# Side-chain swaps in a minibinder against a bacterial SCP2 domain

The surface this binder covers is a patchwork of helices, loops and a short strand on a bacterial SCP2 domain-containing protein. The helices display aromatic and aliphatic side chains, while the loops and strand offer polar groups and exposed backbone. The binder has 93 residues and meets this surface with both helices and loops.

Target sequence: MTAATRAPSAQAWADAFAEASNTDPEIQAHGKYFTCSYLLDATERSYVVEVQSGRVTNVAVDPGPLDVAYDFAIRASAETWRGFGEPVPAPMFHGIWAATFQRDMRLEGKVLVLMQNLRCITRQIELLRVVGAPV

Starting binder: SLNSEEIEALVDELKMVFLRLLKKASNKNPNFVINSKHFKKVMKDFLKEMKKIIKKAGLSPEDVKMVLEQLDEKLFFDEDFSLSSFGFDFDFD

Predicted complex (target, then binder):
Amino acid sequence: MTAATRAPSAQAWADAFAEASNTDPEIQAHGKYFTCSYLLDATERSYVVEVQSGRVTNVAVDPGPLDVAYDFAIRASAETWRGFGEPVPAPMFHGIWAATFQRDMRLEGKVLVLMQNLRCITRQIELLRVVGAPV
Amino acid sequence: SLNSEEIEALVDELKMVFLRLLKKASNKNPNFVINSKHFKKVMKDFLKEMKKIIKKAGLSPEDVKMVLEQLDEKLFFDEDFSLSSFGFDFDFD
């Protein structure tokens, strides 16, 4: 992609994340009602993940402010997200609650939707160990 | 002491209480943020309700520990996080 096009690595990440999630046995087993959309915000890069009945149907790269809609956001610095992207993460990077209270992660928006789907969302965050941080 | 089925039922009840309190708070606060004063209020109210339910059930210390461990697992899905072990601040004014 040139200056007028999207970065190939961000789209490659988006495709890899969707594929990892859509082939994950835990999400397949527990995702029947996993339907939501959420923002993964890494400060200078963001993604909106759309999920329908356990399947990622879209991962939008760096959506514009007028085009972004989601149920809730998971926001953190690139440094924190890189912690989740390590193949064997250190403590504080295994789930989103420790990172929220001990690091810079923020969970905001329709947090009931987050809580209702937390098992599958947590599994998606664990997949960052395979596909890399969303930075 | 409670058998495993009774413990699971109690954990499910506590989970439902938490989600009910969270729903009420998030409906009042459309920009709800975890680790905000509104979330701390939810946790404070939840701990009050949990204390009442545990007292009514007459649980032994061992049963309380087991219920809390299963509750942490079923609510938060984070091996680095526990209501008791991370110094969760539940200030009462």

All structures and outcomes here come from a structural model, so they are plausible predictions that no experiment has checked. Each round applies one or two swaps to the incumbent, the best design up to that point, and compares the result with it. Every residue mentioned with a number above 90 belongs to the target, and the rest belong to the binder.

## Round 1: K15F

K15F outperforms the starting design in silico and becomes the incumbent. Lys15, in the binder's first helix, has no lasting contact with the target, whereas Phe15 grazes target Met115. Binder Leu19 also picks up Leu112 and Phe39 picks up Trp97, although Phe76 loses a backbone hydrogen bond to Trp97. A nonpolar ring plausibly suits the methionine's surroundings better than a charge, but so light a touch may not explain the whole gain.

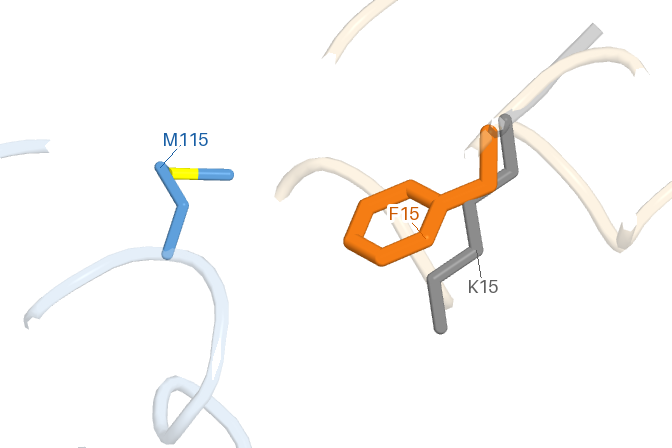
K15F near target Met115, with the old side chain in gray, the new one in orange and target residues in blue. Each close-up shows one of several predicted models, with close polar atoms joined by dashes; the text follows the consensus of the predictions, so the two can differ.

## Round 2: N35D/F39L

The calculation favors N35D/F39L, and both swaps join K15F in the incumbent. In a binder loop, Asn35 rests against target Phe101, while Asp35 only brushes Thr100, Met105 and Arg106. In the second helix, Leu39 keeps the phenylalanine's contacts with Trp97 and Phe101 and adds Thr100. Elsewhere Leu19 reaches Met115, Ser26 reaches Val111 and Phe32 settles against Gly109, while Ile34 leaves Trp97 and Phe101. Leucine may fit among the target's rings more easily, but neither swap can take the credit alone.

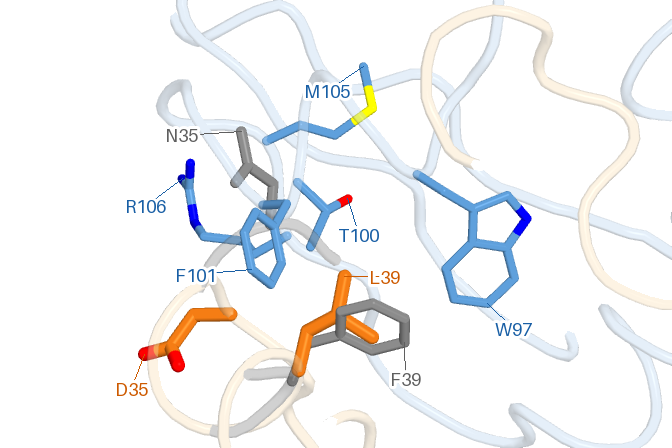
N35D/F39L with target Trp97, Thr100, Phe101, Met105 and Arg106, the old binder laid onto the new pose.

## Round 3: F32V

F32V is less likely to bind than the incumbent, by the model. Phe32, in a binder loop, lies against target Gly109 and shares a backbone hydrogen bond with it; Val32 holds no persistent contact. Glycine leaves its backbone exposed, and a flat ring probably covers that surface better than a short, branched side chain.

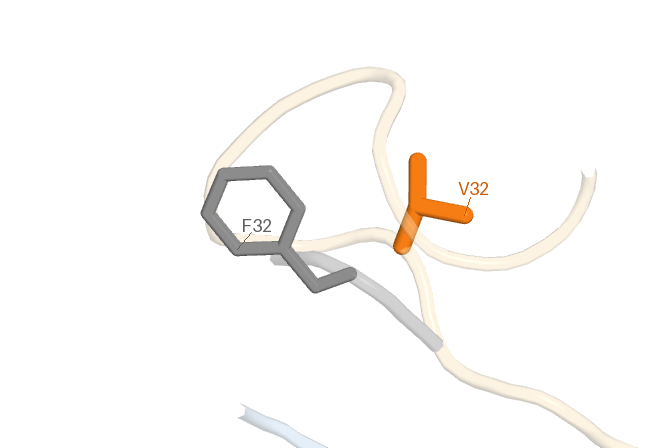
F32V with the old binder laid onto the new pose and no target residue near enough to be drawn.

## Round 4: I34V/F76G

I34V/F76G underperforms by a wide margin in silico. Val34 retains the loop's backbone hydrogen bond to target Leu107 and gains contact with Leu107 and Val111. In another binder loop, Phe76 leans on Trp97 and, in this incumbent, again hydrogen-bonds to it through the backbone; Gly76 merely skims Trp97 and Leu118. Losing the ring and loosening the loop could be costly, though this round cannot separate the swaps.

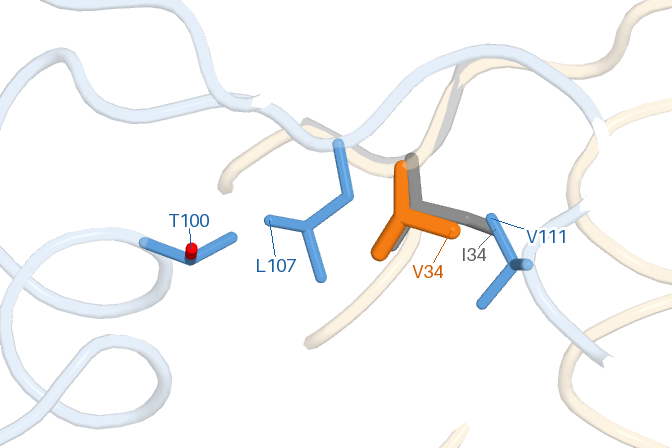
The I34V swap with target Thr100, Leu107 and Val111.

## Round 5: F32V/F76G

The calculation strongly disfavors F32V/F76G. Val32 keeps the backbone bond to target Gly109 this time, but its side chain moves to Val111. Gly76 again gives up the close contact and hydrogen bond with Trp97. Because the drop exceeds that of F32V alone, removing Phe76 probably carries a cost of its own.

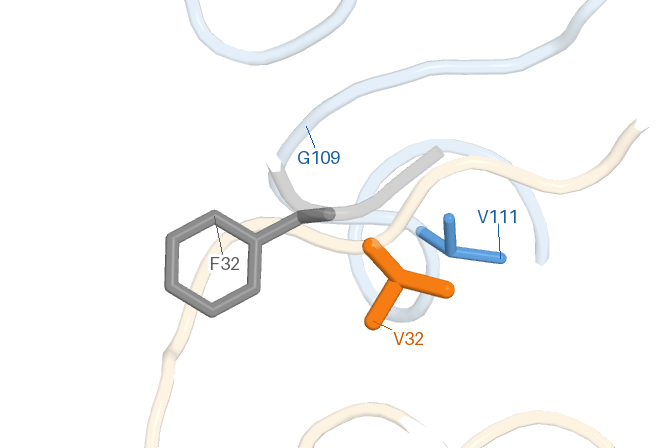
The F32V swap with target Gly109 and Val111.

## Round 6: L19T/F32V

L19T/F32V underperforms the incumbent in silico. On the first helix, Leu19 spans target Leu112 and Met115, but the smaller, more polar Thr19 reaches only Leu112. Val32 loses Gly109 and just grazes Glu108. F32V is disfavored by itself, so the threonine's share is unclear from this pair.

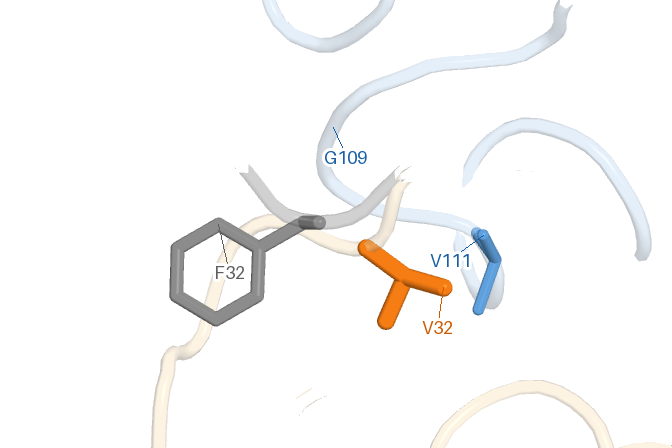
The F32V swap beside target Gly109 and Val111.

## Round 7: P30G/F32V

By the model, P30G/F32V makes binding less likely. Neither proline nor glycine at loop position 30 engages the target. Val32 preserves the backbone bond to Gly109 but lies against Val111 instead, and binder Lys23 and Ser26 lose their contacts. The extra flexibility of glycine brings no evident rescue of F32V.

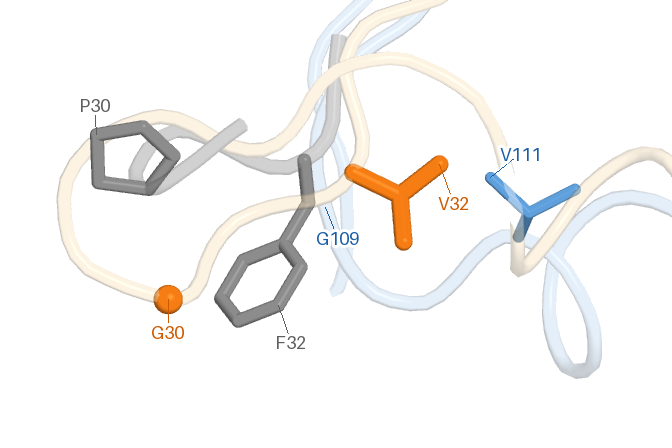
P30G/F32V with target Gly109 and Val111.

## Round 8: I34V

I34V alone is heavily disfavored by the calculation. Val34 keeps the backbone bond to target Leu107 and adds nonpolar contact with Leu107 and Val111, so its own contacts do not explain the result. The losses lie nearby: binder Leu22 leaves Met115, Ser26 leaves Val111, and Phe32 loses its hydrogen bond to Gly109. Removing one carbon may reseat the loop at its neighbors' expense. This swap could also account for much of the drop in round 4.

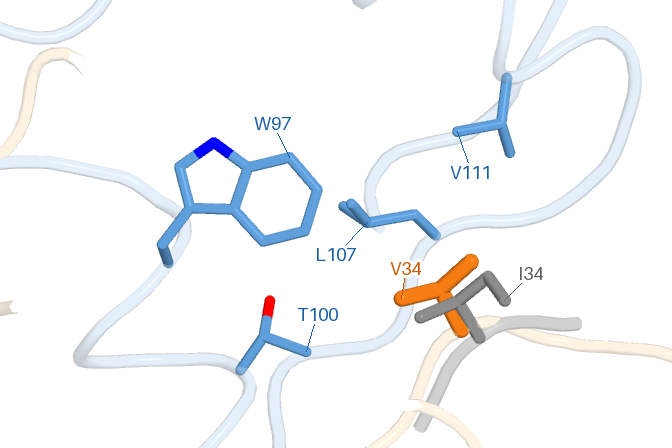
I34V with target Trp97, Thr100, Leu107 and Val111.

## Round 9: L19T

In silico, L19T underperforms the incumbent. Thr19 now keeps target Met115 and loses Leu112, the reverse of round 6, and binder Phe77 comes away from Leu118 and Arg119. In both rounds threonine covers only part of what leucine covers, which suggests that this position needs a longer nonpolar side chain.

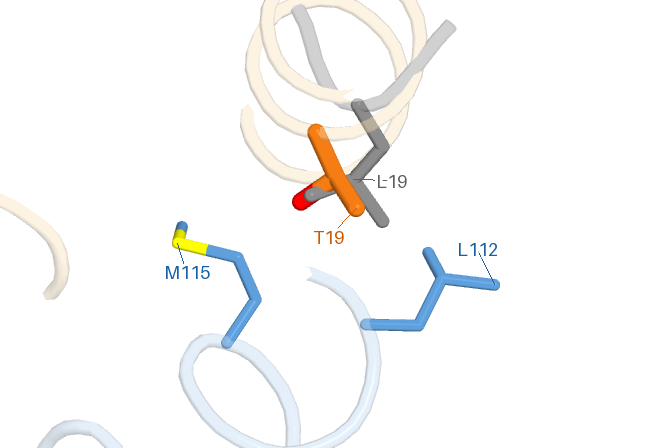
L19T with target Leu112 and Met115.

## Round 10: L39I/F81V

L39I/F81V is much less likely to bind, by the model. Ile39 stays on target Trp97 and Phe101 but loses Thr100. In the binder's late loop, Val81 meets the same residues as Phe81, namely Trp97, Ala98 and Phe101, with a much smaller side chain. Binder Phe76 also loses its hydrogen bond to Trp97. Either altered branching at 39 or thinner coverage at 81 could be responsible.

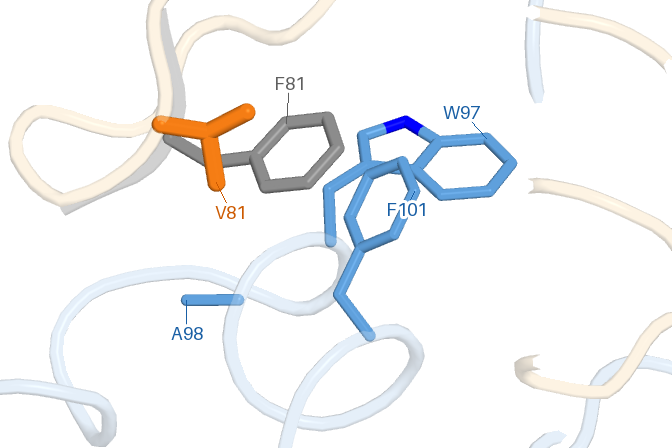
The F81V swap with target Trp97, Ala98 and Phe101.

## Round 11: S26F/D78W

S26F/D78W underperforms severely in silico. The model cannot place this binder reliably, so there are no new contacts to read. In the incumbent, Ser26 of the first helix sits against target Val111, while loop residue Asp78 lies along Gly95 and Trp97 and hydrogen-bonds to the backbone of Trp97 and Ala98. A large ring might crowd either site, and tryptophan lacks the carboxylate that accepts those bonds.

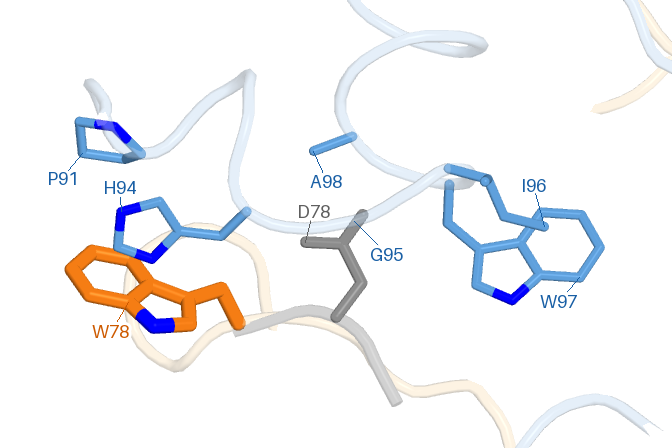
The D78W swap with target Pro91, His94, Gly95, Ile96, Trp97 and Ala98.

## Round 12: L2F/F32V

The calculation disfavors L2F/F32V. Position 2, near the binder's amino terminus, stays clear of the target with either side chain. Val32 loses the backbone bond and only brushes target Glu108 and Gly109. The outcome resembles that of F32V alone, with no sign of a contribution from Phe2.

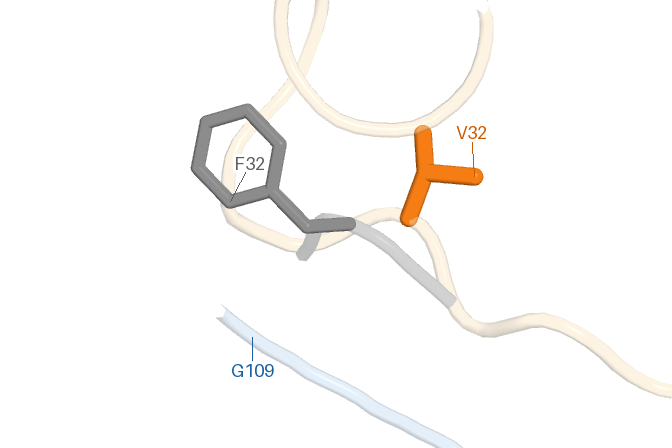
The F32V swap with target Gly109.

## Round 13: V33K/L39I

By the model, V33K/L39I is far less likely to bind. Lys33 maintains the loop's contact with target Glu108 and adds a salt bridge to it. Ile39, however, retains only Phe101, losing Trp97 and Thr100. Both designs with Ile39 lose Thr100 and fare much worse, which casts suspicion on branching close to the helix backbone, although neither isolates it. The new salt bridge is not enough to carry this pair.

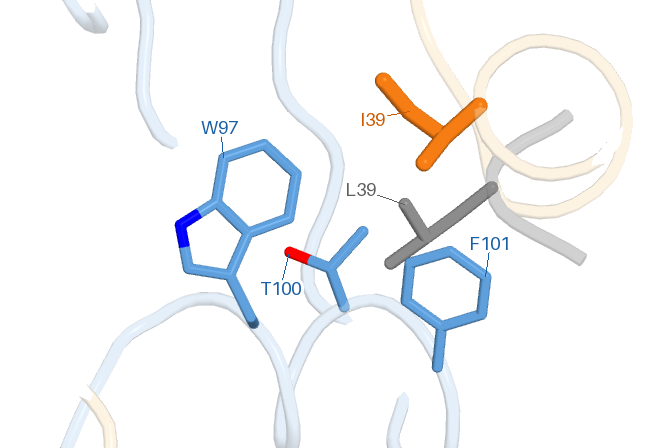
The L39I swap with target Trp97, Thr100 and Phe101.

## Round 14: F15L/L22Q

F15L/L22Q is strongly disfavored by the calculation. Leu15 loses the faint touch of Phe15 on target Met115. Further along the first helix, Leu22 nestles against Val111 and Met115, whereas Gln22 keeps hold of neither, and binder Phe32 also parts from Gly109. A polar amide seems ill suited to this greasy patch, though the swap at 15 may contribute too.

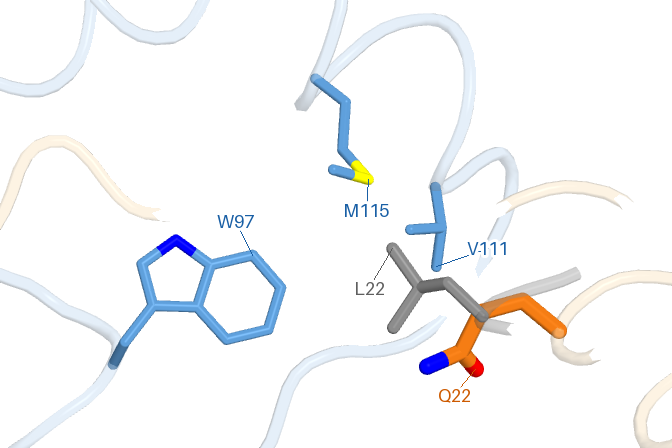
The L22Q swap with target Trp97, Val111 and Met115.

## Round 15: L22Y/D78A

In silico, L22Y/D78A underperforms by a large margin, and the model finds no trustworthy arrangement of the complex. Tyrosine may be too bulky for the place Leu22 occupies beside target Val111 and Met115. Alanine cannot make the side-chain hydrogen bonds that Asp78 forms with the backbone of Trp97 and Ala98. Either could unseat the binder.

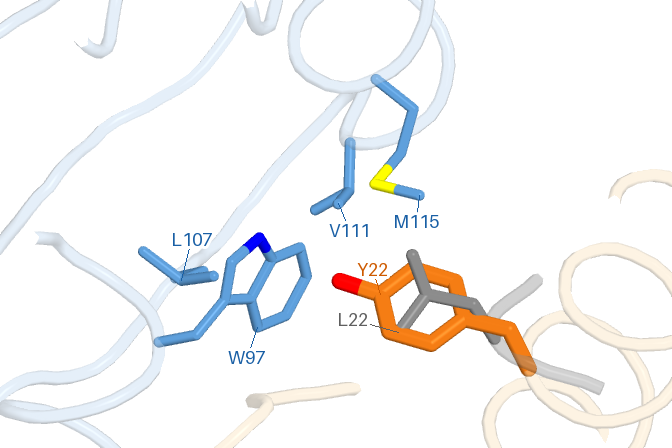
The L22Y swap with target Trp97, Leu107, Val111 and Met115.

## Round 16: E79P/F86Y

E79P/F86Y performs about as well as the incumbent in silico and is not carried forward. Both swaps lie in the binder's late loop. Pro79 rests against target His94 as Glu79 does, and Tyr86 keeps the ring contact with Phe101 while adding a hydrogen bond to Gln102. That bond may do little more than replace one with water, or the two swaps may offset each other.

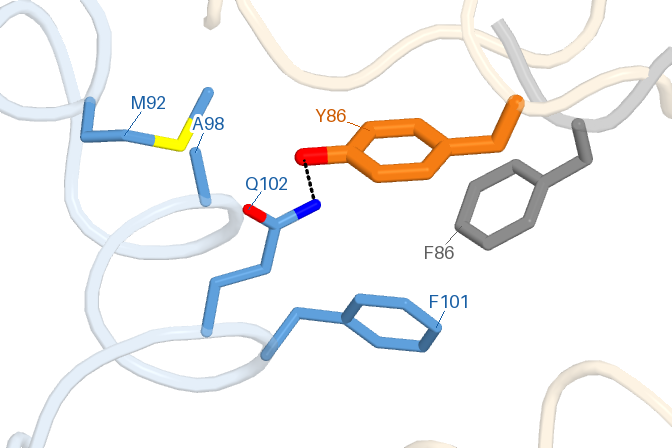
The F86Y swap with target Met92, Ala98, Phe101 and Gln102.

## Round 17: L22M/D78N

The calculation disfavors L22M/D78N. Met22 keeps target Val111 but trades Met115 for Trp97. Asn78 shifts to His94, giving up Gly95, Trp97 and the hydrogen bonds to the backbone of Trp97 and Ala98. These residues lie near the start of a target helix, where free backbone NH groups suit a negative charge. That would fit the results with tryptophan, alanine and asparagine alike, although each comes with a second swap.

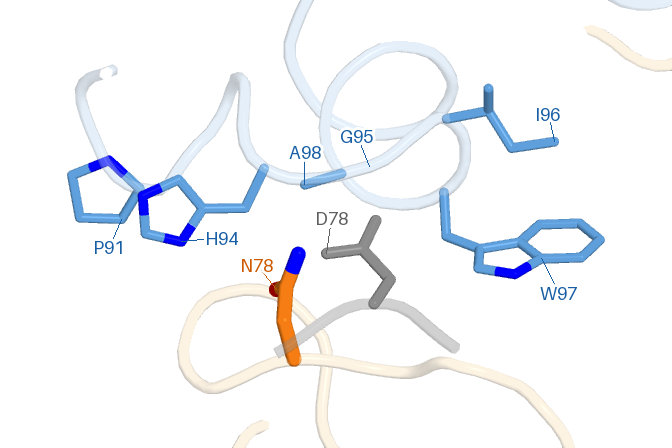
The D78N swap with target Pro91, His94, Gly95, Ile96, Trp97 and Ala98.

## Round 18: S26N/F32E

S26N/F32E is much less likely to bind, according to the model. Asn26 loses the serine's contact with target Val111. Glu32 preserves the backbone bond to Gly109 but no longer lies against it, and brings a negative charge into the neighborhood of Glu108. As with valine, the backbone bond seems not to make up for the missing ring, though Asn26 may share the blame.

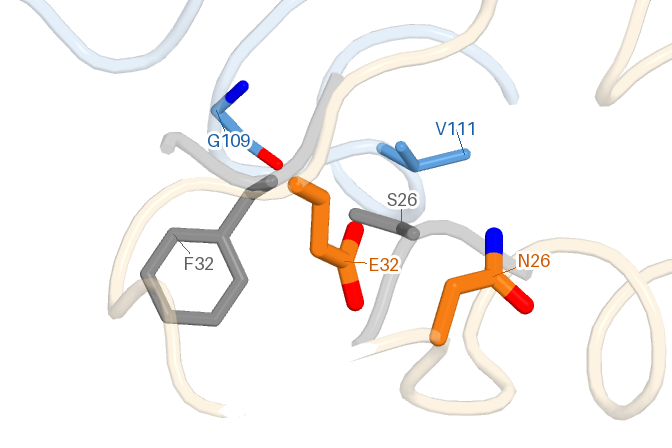
S26N/F32E with target Gly109 and Val111.

## Round 19: F18L

F18L underperforms sharply in silico. Phe18, on the first helix, presses against target Met115, which Leu18 only skims. Binder Leu22 also loses Val111, and Phe32 no longer lies against Gly109. Aromatic rings pair well with methionine's sulfur, and this ring's bulk may also help seat the helix, so nonpolar character alone appears insufficient.

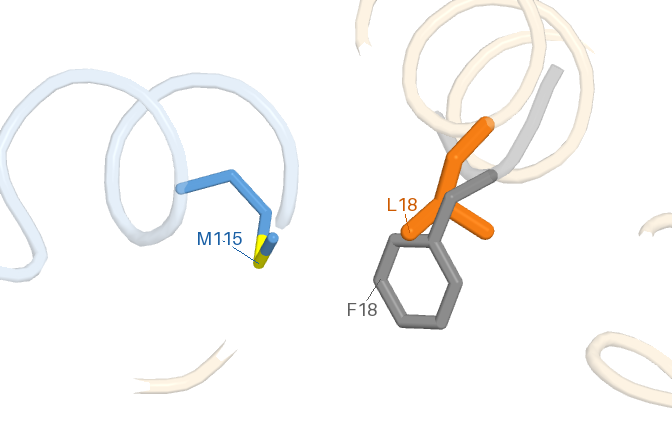
F18L with target Met115.

## What the target wants from a binder

The best design is the incumbent from round 2, carrying K15F/N35D/F39L. The calculation favors it strongly over the start, and its predicted interface is confident.

Final binder: SLNSEEIEALVDELFMVFLRLLKKASNKNPNFVIDSKHLKKVMKDFLKEMKKIIKKAGLSPEDVKMVLEQLDEKLFFDEDFSLSSFGFDFDFD

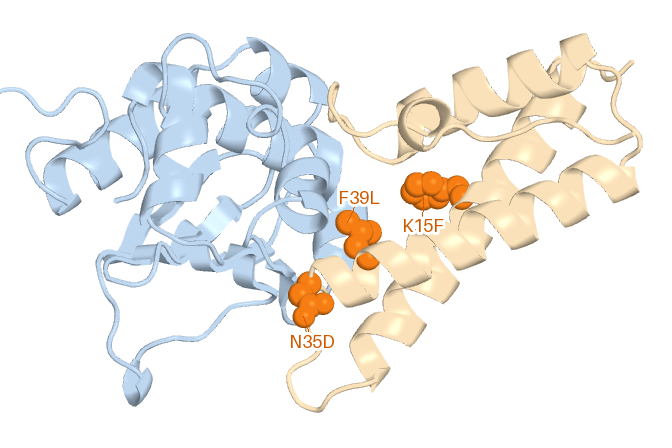
The whole final complex, with the target in pale blue, the binder in pale orange and side chains that differ from the start as orange spheres.

The predictions favor a nonpolar first helix against target Val111, Leu112 and Met115, with phenylalanine at binder positions 15 and 18, leucine at 19 and 22, and a small serine at 26. Along target Leu107 to Gly109, they favor a loop that pairs backbone with backbone and keeps Phe32 and Ile34. Around target Trp97 and Phe101, they favor Leu39 and the rings of Phe76 and Phe81, with Asp78 accepting hydrogen bonds from the target's backbone. Asp35 is favored only in company with Leu39, and the evidence for positions 22, 26, 39, 76, 78 and 81 likewise rests on paired swaps. Binder Phe77 and Asp80 extend the interface to target Leu118 and His94, respectively, but go untested.

The clearest things to avoid are smaller side chains at 18, 19, 32 and 34, each disfavored on its own. The predictions also argue against polar or bulky residues at 22, isoleucine at 39, glycine at 76 and removal of the carboxylate at 78. Positions 79 and 86 appear more forgiving. Throughout, the model favors well-fitted nonpolar side chains and preserved backbone hydrogen bonds, and an added salt bridge or polar contact is no guarantee of improvement.